A minibinder against protease inhibitor Inh

The starting design is a 69-residue, three-helix minibinder that lays its second and third helices across strands and loops of its target, protease inhibitor Inh from Sphingomonadales. Nothing here comes from an assay: the structures and all effects on binding are computed.

Target: MAGATSGQVSEAPDAVPSVESSWFEGRWTFADENCDLPSNWTLIGGGNFVSEDLTGTWQWDGEKLVLNLVDLALDEETGEAGGRFQMEGPVMVVGSDQITLFVEPDIYILNRCPS

Starting binder: PSKEFYEESKKLIKEAEELIKKLEKKYGKDAKDVRLLKTILSFFKKDLNEQPKEILETFIEKVKEILNQ

Predicted complex (target, then binder):
């Protein structure tokens, strides 16, 4: 049986990842660390972000990965938790298990951890 | 970084700029992908000596793939 060709999709090329938000779901570690650390980033379906000392939300808007975070670590001088902050920037998908996240002025290399 | 690292990185940046110009001609300067590639290139230009060359090379390959589609 010949496979029927379904409808055409957009011919415009994608310079950065053309992935759905769900592609980012999972546990991620920095390139110089490993997946056994509790500081690893967990991006949960539905937009929740969890790690040992950070909590908040994440979203992929088709151009940028946006993290809205609360630093839970206590400041030794004040005894208070850190504040809210945002990380956002474009992503370069290096492979199915590695991305580069560009957040001015830094570049972060992240590896997907096995589930 | 070595002098060789500097010269290679500058060459790669120039190559990326020229490839992105070709993308601008093909898709327009306001295309989402062209804008995002320019933004990413700006990170490499600001921090040329501090970034692994492998990331810049990967970026160049991505731009070439898009140009050849």
């Amino acid at each position: 049986m010949a496979g029927a060709t379904s409808g055409q999709v957009s011919e415009a090329p994608d310079a950065v990842p053309s992935v759905e938000s769900s592609w980012f779901e999972g546990r991620w570690t920095f390139a110089d660390e490993n997946c056994d650390l509790p500081s690893n980033w967990t991006l949960i379906g539905g937009g929740n972000f969890v790690s040992e000392d950070l909590t908040g939300t994440w979203q992929w808007d088709g151009e940028k990965l946006v993290l809205n975070l609360v630093d839970l670590a206590l400041d030794e001088e004040t005894g208070e938790a850190g504040g809210r902050f945002q990380m956002e920037g474009p992503v370069m998908v290096v492979g199915s298990d590695q991305i580069t996240l560009f957040v001015e002025p830094d570049i972060y290399i992240l590896n997907r951890c096995p589930s | 970084p070595s002098k060789e690292f500097y010269e290679e990185s500058k060459k790669l940046i120039k190559e990326a700029e020229e490839l992105i110009k070709k993308l601008e001609k093909k898709y327009g300067k306001d295309a989402k992908d062209v804008r995002l590639l320019k933004t990413i290139l700006s990170f490499f230009k600001k921090d040329l000596n501090e970034q692994p060359k492998e990331i810049l090379e990967t970026f160049i390959e991505k731009v070439k793939e898009i140009l050849n589609q």

In the middle of the interface, binder Ile40, Phe43 and Phe44 gather around target Phe102, while helix 3 covers target Met92, Val94, Ile107 and Ile109. Binder Arg35 and Lys46 form salt bridges with target Glu63 and Glu104, respectively. At one edge, binder Asp33 lies close to the like charge of target Asp14.

Step 1. With p.Ile66Tyr, predicted binding appears unaffected. On helix 3, the isoleucine touches target Pro13 and Ala15; the tyrosine also reaches Asp14 and hydrogen-bonds to the backbone of Ala15 and Val16. These additions bring no evident benefit, so the starting design remains the reference, the best so far and the basis for the next swap.

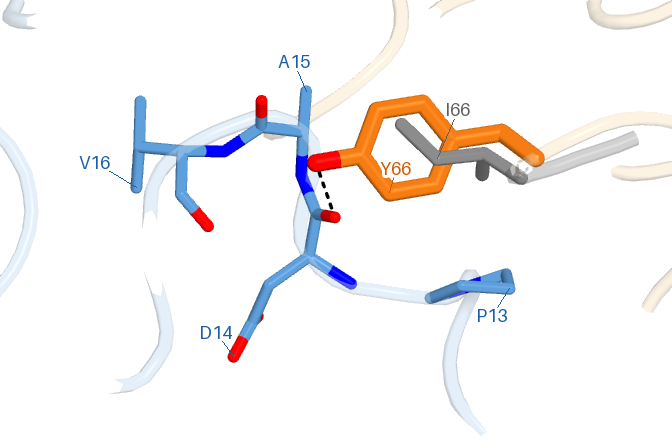
The p.Ile66Tyr swap, old side chain gray and new orange, with target Pro13 to Val16 in blue. Only one of the repeated predictions is pictured each time, with dashes for its possible hydrogen bonds; the text counts only contacts that most of the models share.

Step 2. In the p.Leu36His variant, modelled recognition of the target is about equal to that of the reference. This helix 2 position trades contact with target Glu63 for Ala15, Val16 and Pro90, including a hydrogen bond to the Ala15 backbone. Binder Arg35 loses its salt bridge, which may cancel the gain.

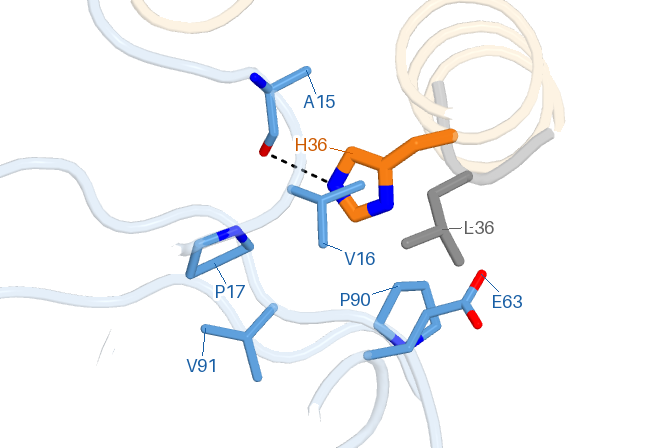
The p.Leu36His swap among target Ala15, Val16, Glu63 and Pro90.

Step 3. The computed effect of p.Gln51Glu on binding is essentially null. The helix 3 glutamine rests against target Ile107, whereas the glutamate only grazes it, suggesting that this contact matters little in the starting pose.

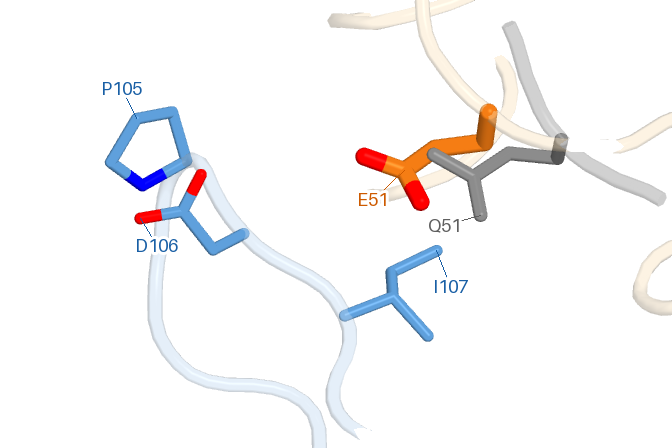
The p.Gln51Glu swap beside target Pro105, Asp106 and Ile107.

Step 4. The p.Lys32Ile + p.Leu36Asn variant is predicted to leave the binder less able to bind. Both original helix 2 residues touch target Glu63, and the lysine hydrogen-bonds to the backbone of target Gly62. An isoleucine side chain cannot offer such a bond, but the variant has no reliable placement, and neither swap can be blamed alone.

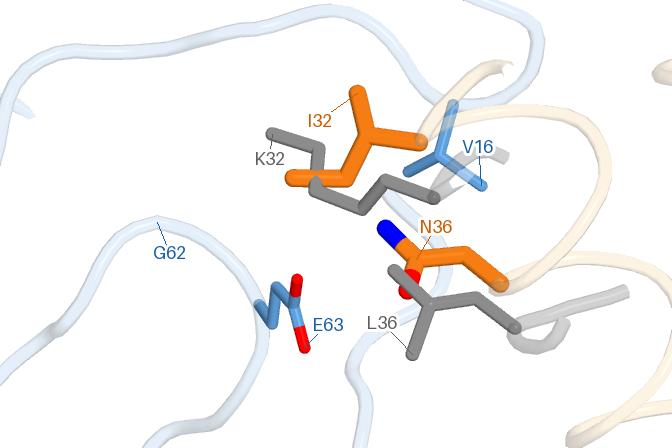
The p.Lys32Ile + p.Leu36Asn pair near target Val16, Gly62 and Glu63.

Step 5. In the presence of p.Asp33Glu, modelled binding appears unchanged. The helix 2 aspartate hydrogen-bonds to the backbone of target Asp14 and Ala15. Glutamate carries the same charge one methylene farther out, though where it settles is uncertain.

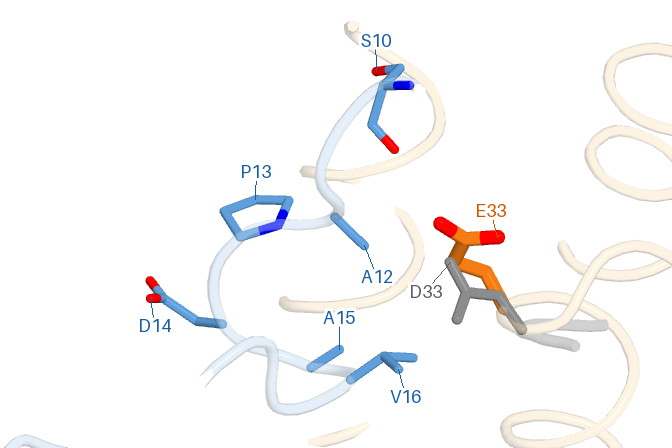
The p.Asp33Glu swap alongside target Pro13, Asp14, Ala15 and Val16.

Step 6. In the p.Asp33Glu + p.Asp47Asn variant, predicted recognition is greatly improved over the reference. The pose shifts, and binder Glu33 lies against target Val16, no longer beside Asp14. Farther along helix 2, Asp47 has no steady partner, but its replacement meets target Pro105. Shedding a negative charge near target Glu104 and Asp106 plausibly helps. Since p.Asp33Glu alone is neutral, the gain appears to need Asn47, either by itself or in combination. Both swaps are carried forward.

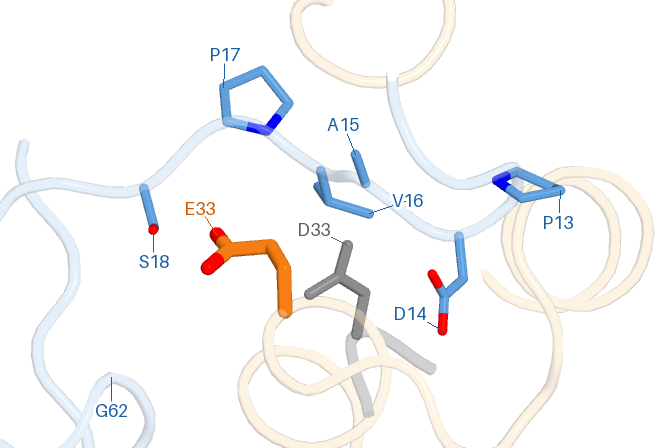
The p.Asp33Glu swap from this pair, with target Asp14, Val16 and Ser18.

Step 7. The predicted effect of p.Leu36Asn on binding is favorable. Asparagine keeps the leucine's contacts with target Glu63 and Pro90 and adds a hydrogen bond to the backbone of target Val91, probably satisfying an exposed polar group on that strand. The contrast with step 4 may reflect the retained binder Lys32 or the shifted pose. This becomes the reference.

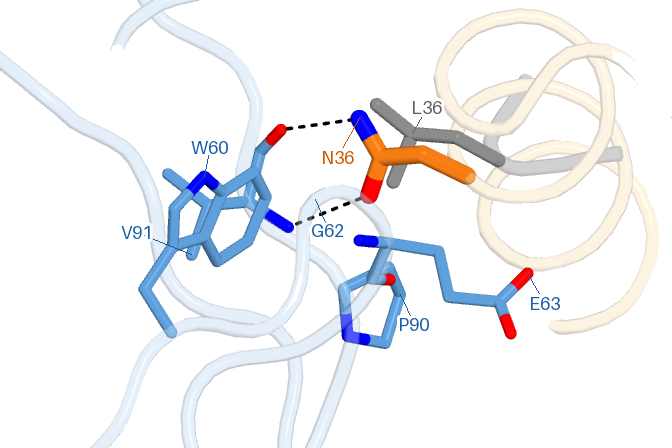
The p.Leu36Asn swap facing target Glu63, Pro90 and Val91.

Step 8. The p.Ile40Leu + p.Phe43Trp variant is expected to bind far less well. In the reference, binder Ile40 nestles among target Pro90, Met92 and Phe102, and binder Phe43 spans target Phe102 and Glu104 through Ile107. Altered branching and a larger ring may spoil that fit, but the variant cannot be placed with confidence.

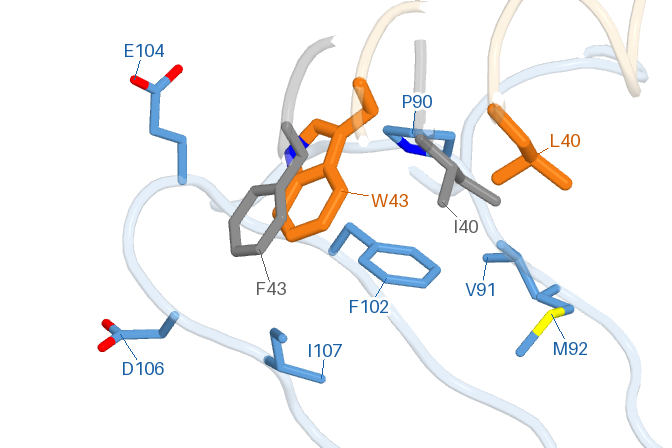
The p.Ile40Leu + p.Phe43Trp pair with target Pro90, Met92, Phe102 and Ile107.

Step 9. With p.Ile40Tyr, computed binding appears sharply diminished. No dependable pose emerges; my inference is that tyrosine is too bulky for the space isoleucine fills between target Pro90, Met92 and Phe102.

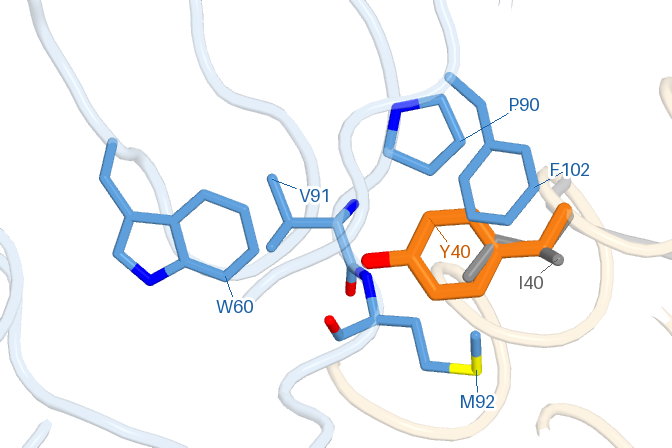
The p.Ile40Tyr variant laid onto the earlier pose, with target Pro90, Met92 and Phe102.

Step 10. In the p.Asn36Leu + p.Ile66Leu variant, predicted recognition is poorer than in the reference. Either side chain at binder position 66 touches target Pro17, while Leu36 gives up the hydrogen bond to target Val91. Given step 7, that reversal is the likelier cause.

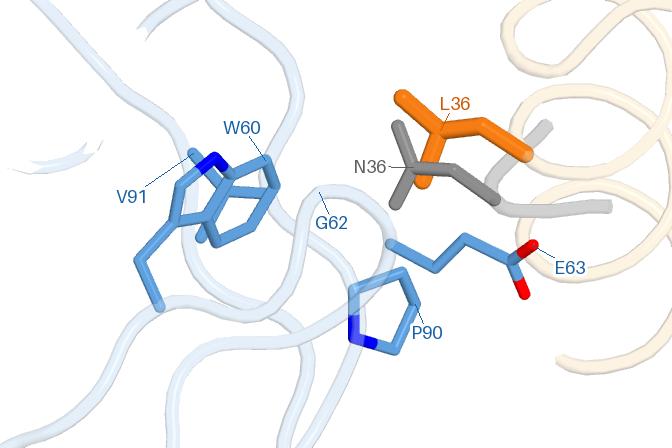
The p.Asn36Leu swap from this pair, beside target Glu63, Pro90 and Val91.

Step 11. The modelled effect of p.Asn36Ile on binding is strongly unfavorable. Isoleucine still touches target Glu63 but loses both Pro90 and the Val91 hydrogen bond, and binder Lys32 loses its bond to the target Asp61 backbone. Branching so close to the helix may disturb the neighboring contacts.

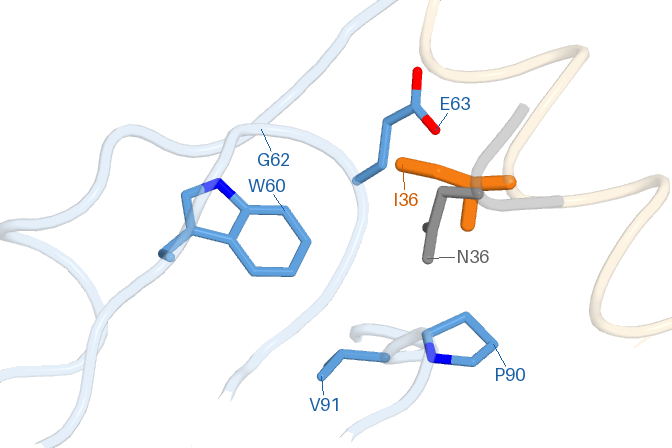
The p.Asn36Ile swap near target Glu63, Pro90 and Val91.

Step 12. The p.Ile40Asn swap is predicted to leave the binder much less able to bind. Its pose is unresolved, but an amide would presumably pay to shed water among target Pro90, Met92 and Phe102, whose nonpolar side chains suit isoleucine.

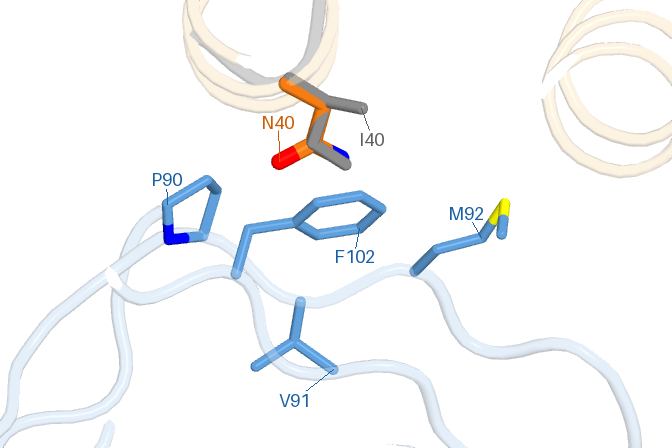
The p.Ile40Asn variant superposed on the earlier pose, with target Pro90, Met92 and Phe102.

Step 13. In the presence of p.Thr58Tyr, predicted binding appears diminished. On helix 3, tyrosine retains the threonine's contacts with target Met92 and Val94 and hydrogen-bonds to the Val94 backbone. However, binder Lys62 loses its own bond and packing there, and binder Ile66 leaves target Pro17. The larger residue seems to gain at its neighbors' expense.

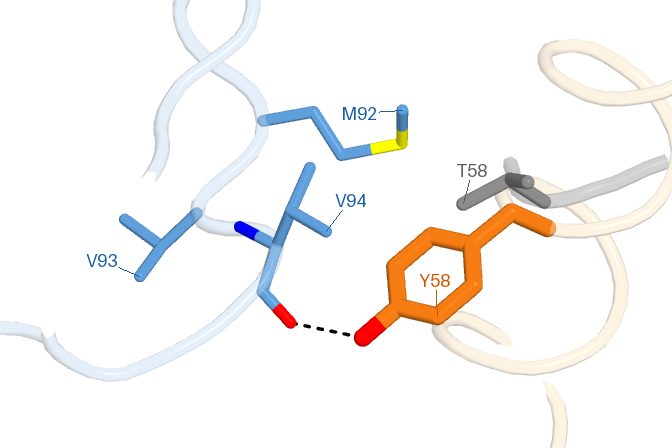
The p.Thr58Tyr swap against target Met92, Val93 and Val94.

Step 14. In the p.Gln51Lys variant, computed recognition is improved over the reference. The glutamine by now only brushes target Ile107; lysine lies against it and hydrogen-bonds to the backbone of target Pro105. A positive charge may also suit this acidic loop. The swap is kept.

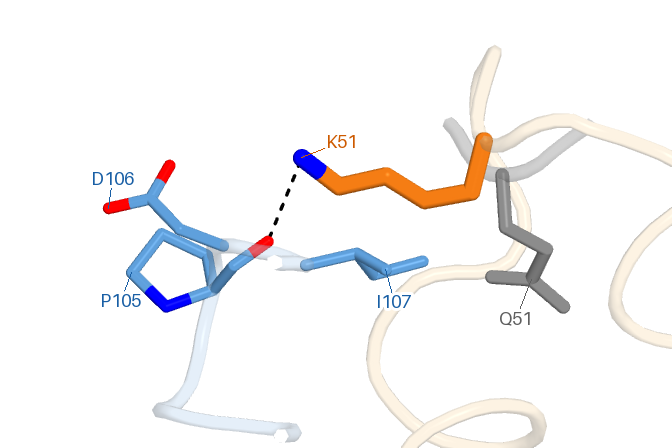
The p.Gln51Lys swap next to target Pro105, Asp106 and Ile107.

Step 15. The predicted effect of p.Arg35His on binding is heavily unfavorable. The helix 2 arginine both leans on target Glu63 and forms a salt bridge with it. Histidine, shorter and mostly uncharged, manages only a hydrogen bond, apparently a poor substitute.

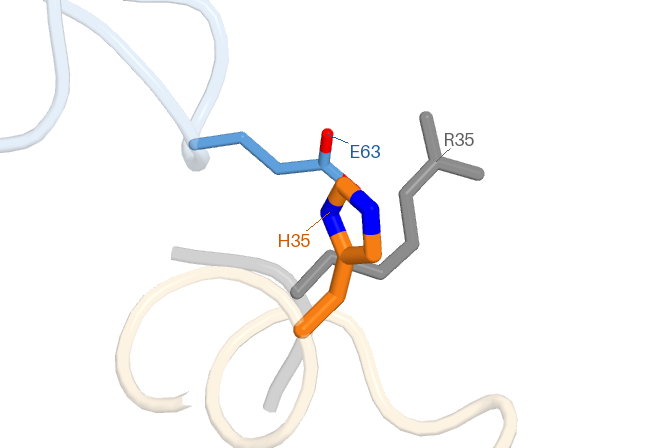
The p.Arg35His swap opposite target Glu63.

Step 16. The p.Phe43Leu variant is expected to be far less able to bind. Leucine is hydrophobic, but probably lacks the breadth with which the ring covers target Phe102 and the adjoining loop. There is no trustworthy pose to confirm this.

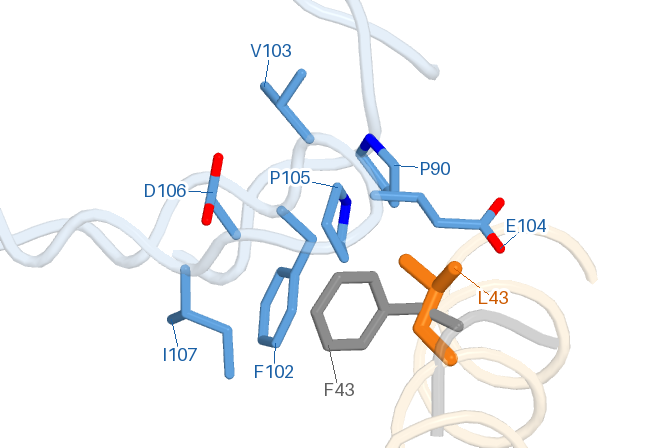
The p.Phe43Leu swap with target Pro90 and Phe102 through Ile107.

Step 17. With p.Arg35Asn + p.Phe43Met, modelled binding appears greatly diminished. Binder Asn35 touches target Glu63 without a salt bridge. Binder Met43 keeps target Phe102 and Glu104 and picks up Pro90 and Val103, but abandons Pro105 through Ile107. Either loss could matter, and this step does not separate them.

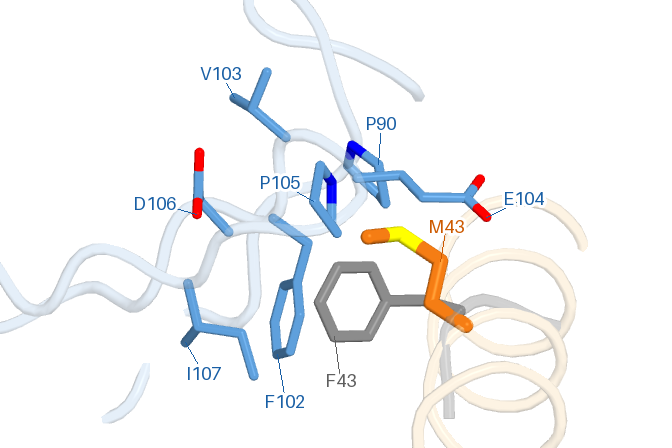
The p.Phe43Met swap from this pair, with target Pro90 and Phe102 through Ile107.

Step 18. In the p.Phe43Arg variant, predicted recognition is far poorer than in the reference. The new contacts are uncertain, but a flexible, charged side chain seems unable to replace the ring against target Phe102 and Ile107, even with acidic residues nearby.

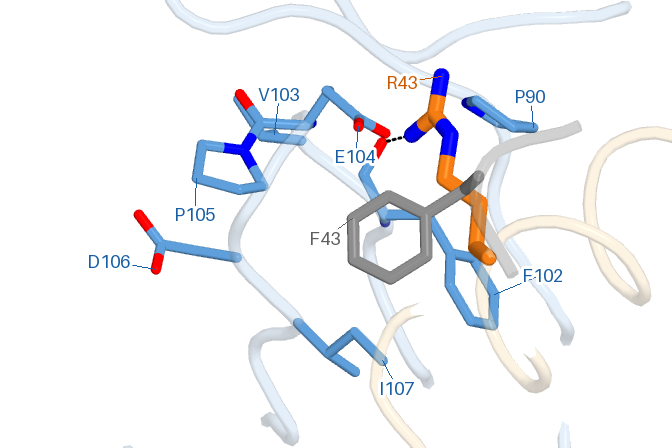
The p.Phe43Arg swap near target Phe102, Glu104, Asp106 and Ile107.

Step 19. The computed effect of p.Pro52Met on binding is favorable. The helix 3 proline makes no lasting target contact, whereas methionine reaches target Ile107, and binder Ile66 regains the contact with target Pro17 lost in step 14. Binder Lys51 lets go of target Pro105 and Ile107, so the new nonpolar packing appears to outweigh those contacts. This swap is also kept.

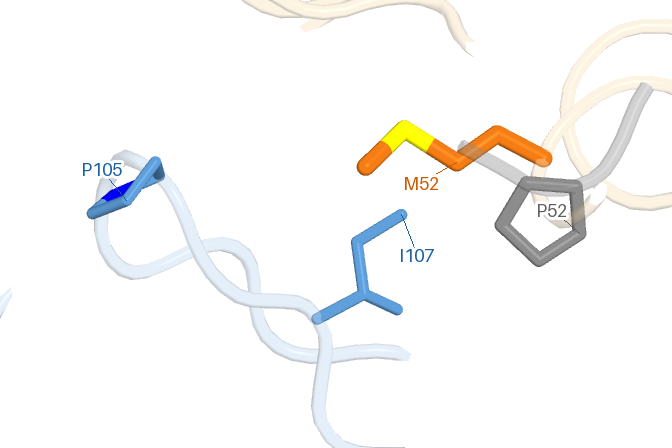
The p.Pro52Met swap beside target Pro105 and Ile107.

The best design overall carries p.Asp33Glu + p.Leu36Asn + p.Asp47Asn + p.Gln51Lys + p.Pro52Met. It is predicted to bind far better than the start, with a confidently modelled interface.

Final binder: PSKEFYEESKKLIKEAEELIKKLEKKYGKDAKEVRNLKTILSFFKKNLNEKMKEILETFIEKVKEILNQ

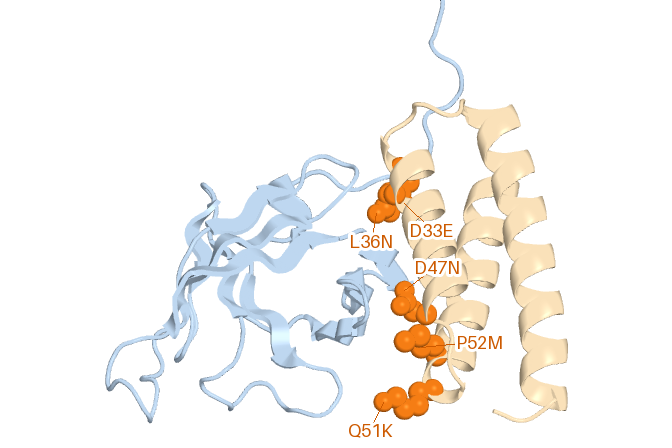
The final complex, target pale blue and binder pale orange, with side chains that differ from the start as orange spheres.

For this target, the predictions favor a closely fitted hydrophobic center: binder Ile40 against target Pro90, Met92 and Phe102, and binder Phe43 across target Phe102 and the following loop. Every variant altering either fares far worse. Methionine at binder position 52 adds nonpolar cover for target Ile107.

Around that center, they favor specific polar partners: binder Arg35 for target Glu63, and binder Asn36 for the target Val91 backbone. Neutral Asn47, which in the final binder hydrogen-bonds to target Glu104, is supported only together with Glu33. Binder Lys51 helps when introduced, though its contacts do not persist. The things to avoid appear to be bulk or polarity at binder position 40, loss of the ring at 43 or the charge at 35, an aliphatic residue at 36, and a large ring at 58 that costs Lys62 its contacts.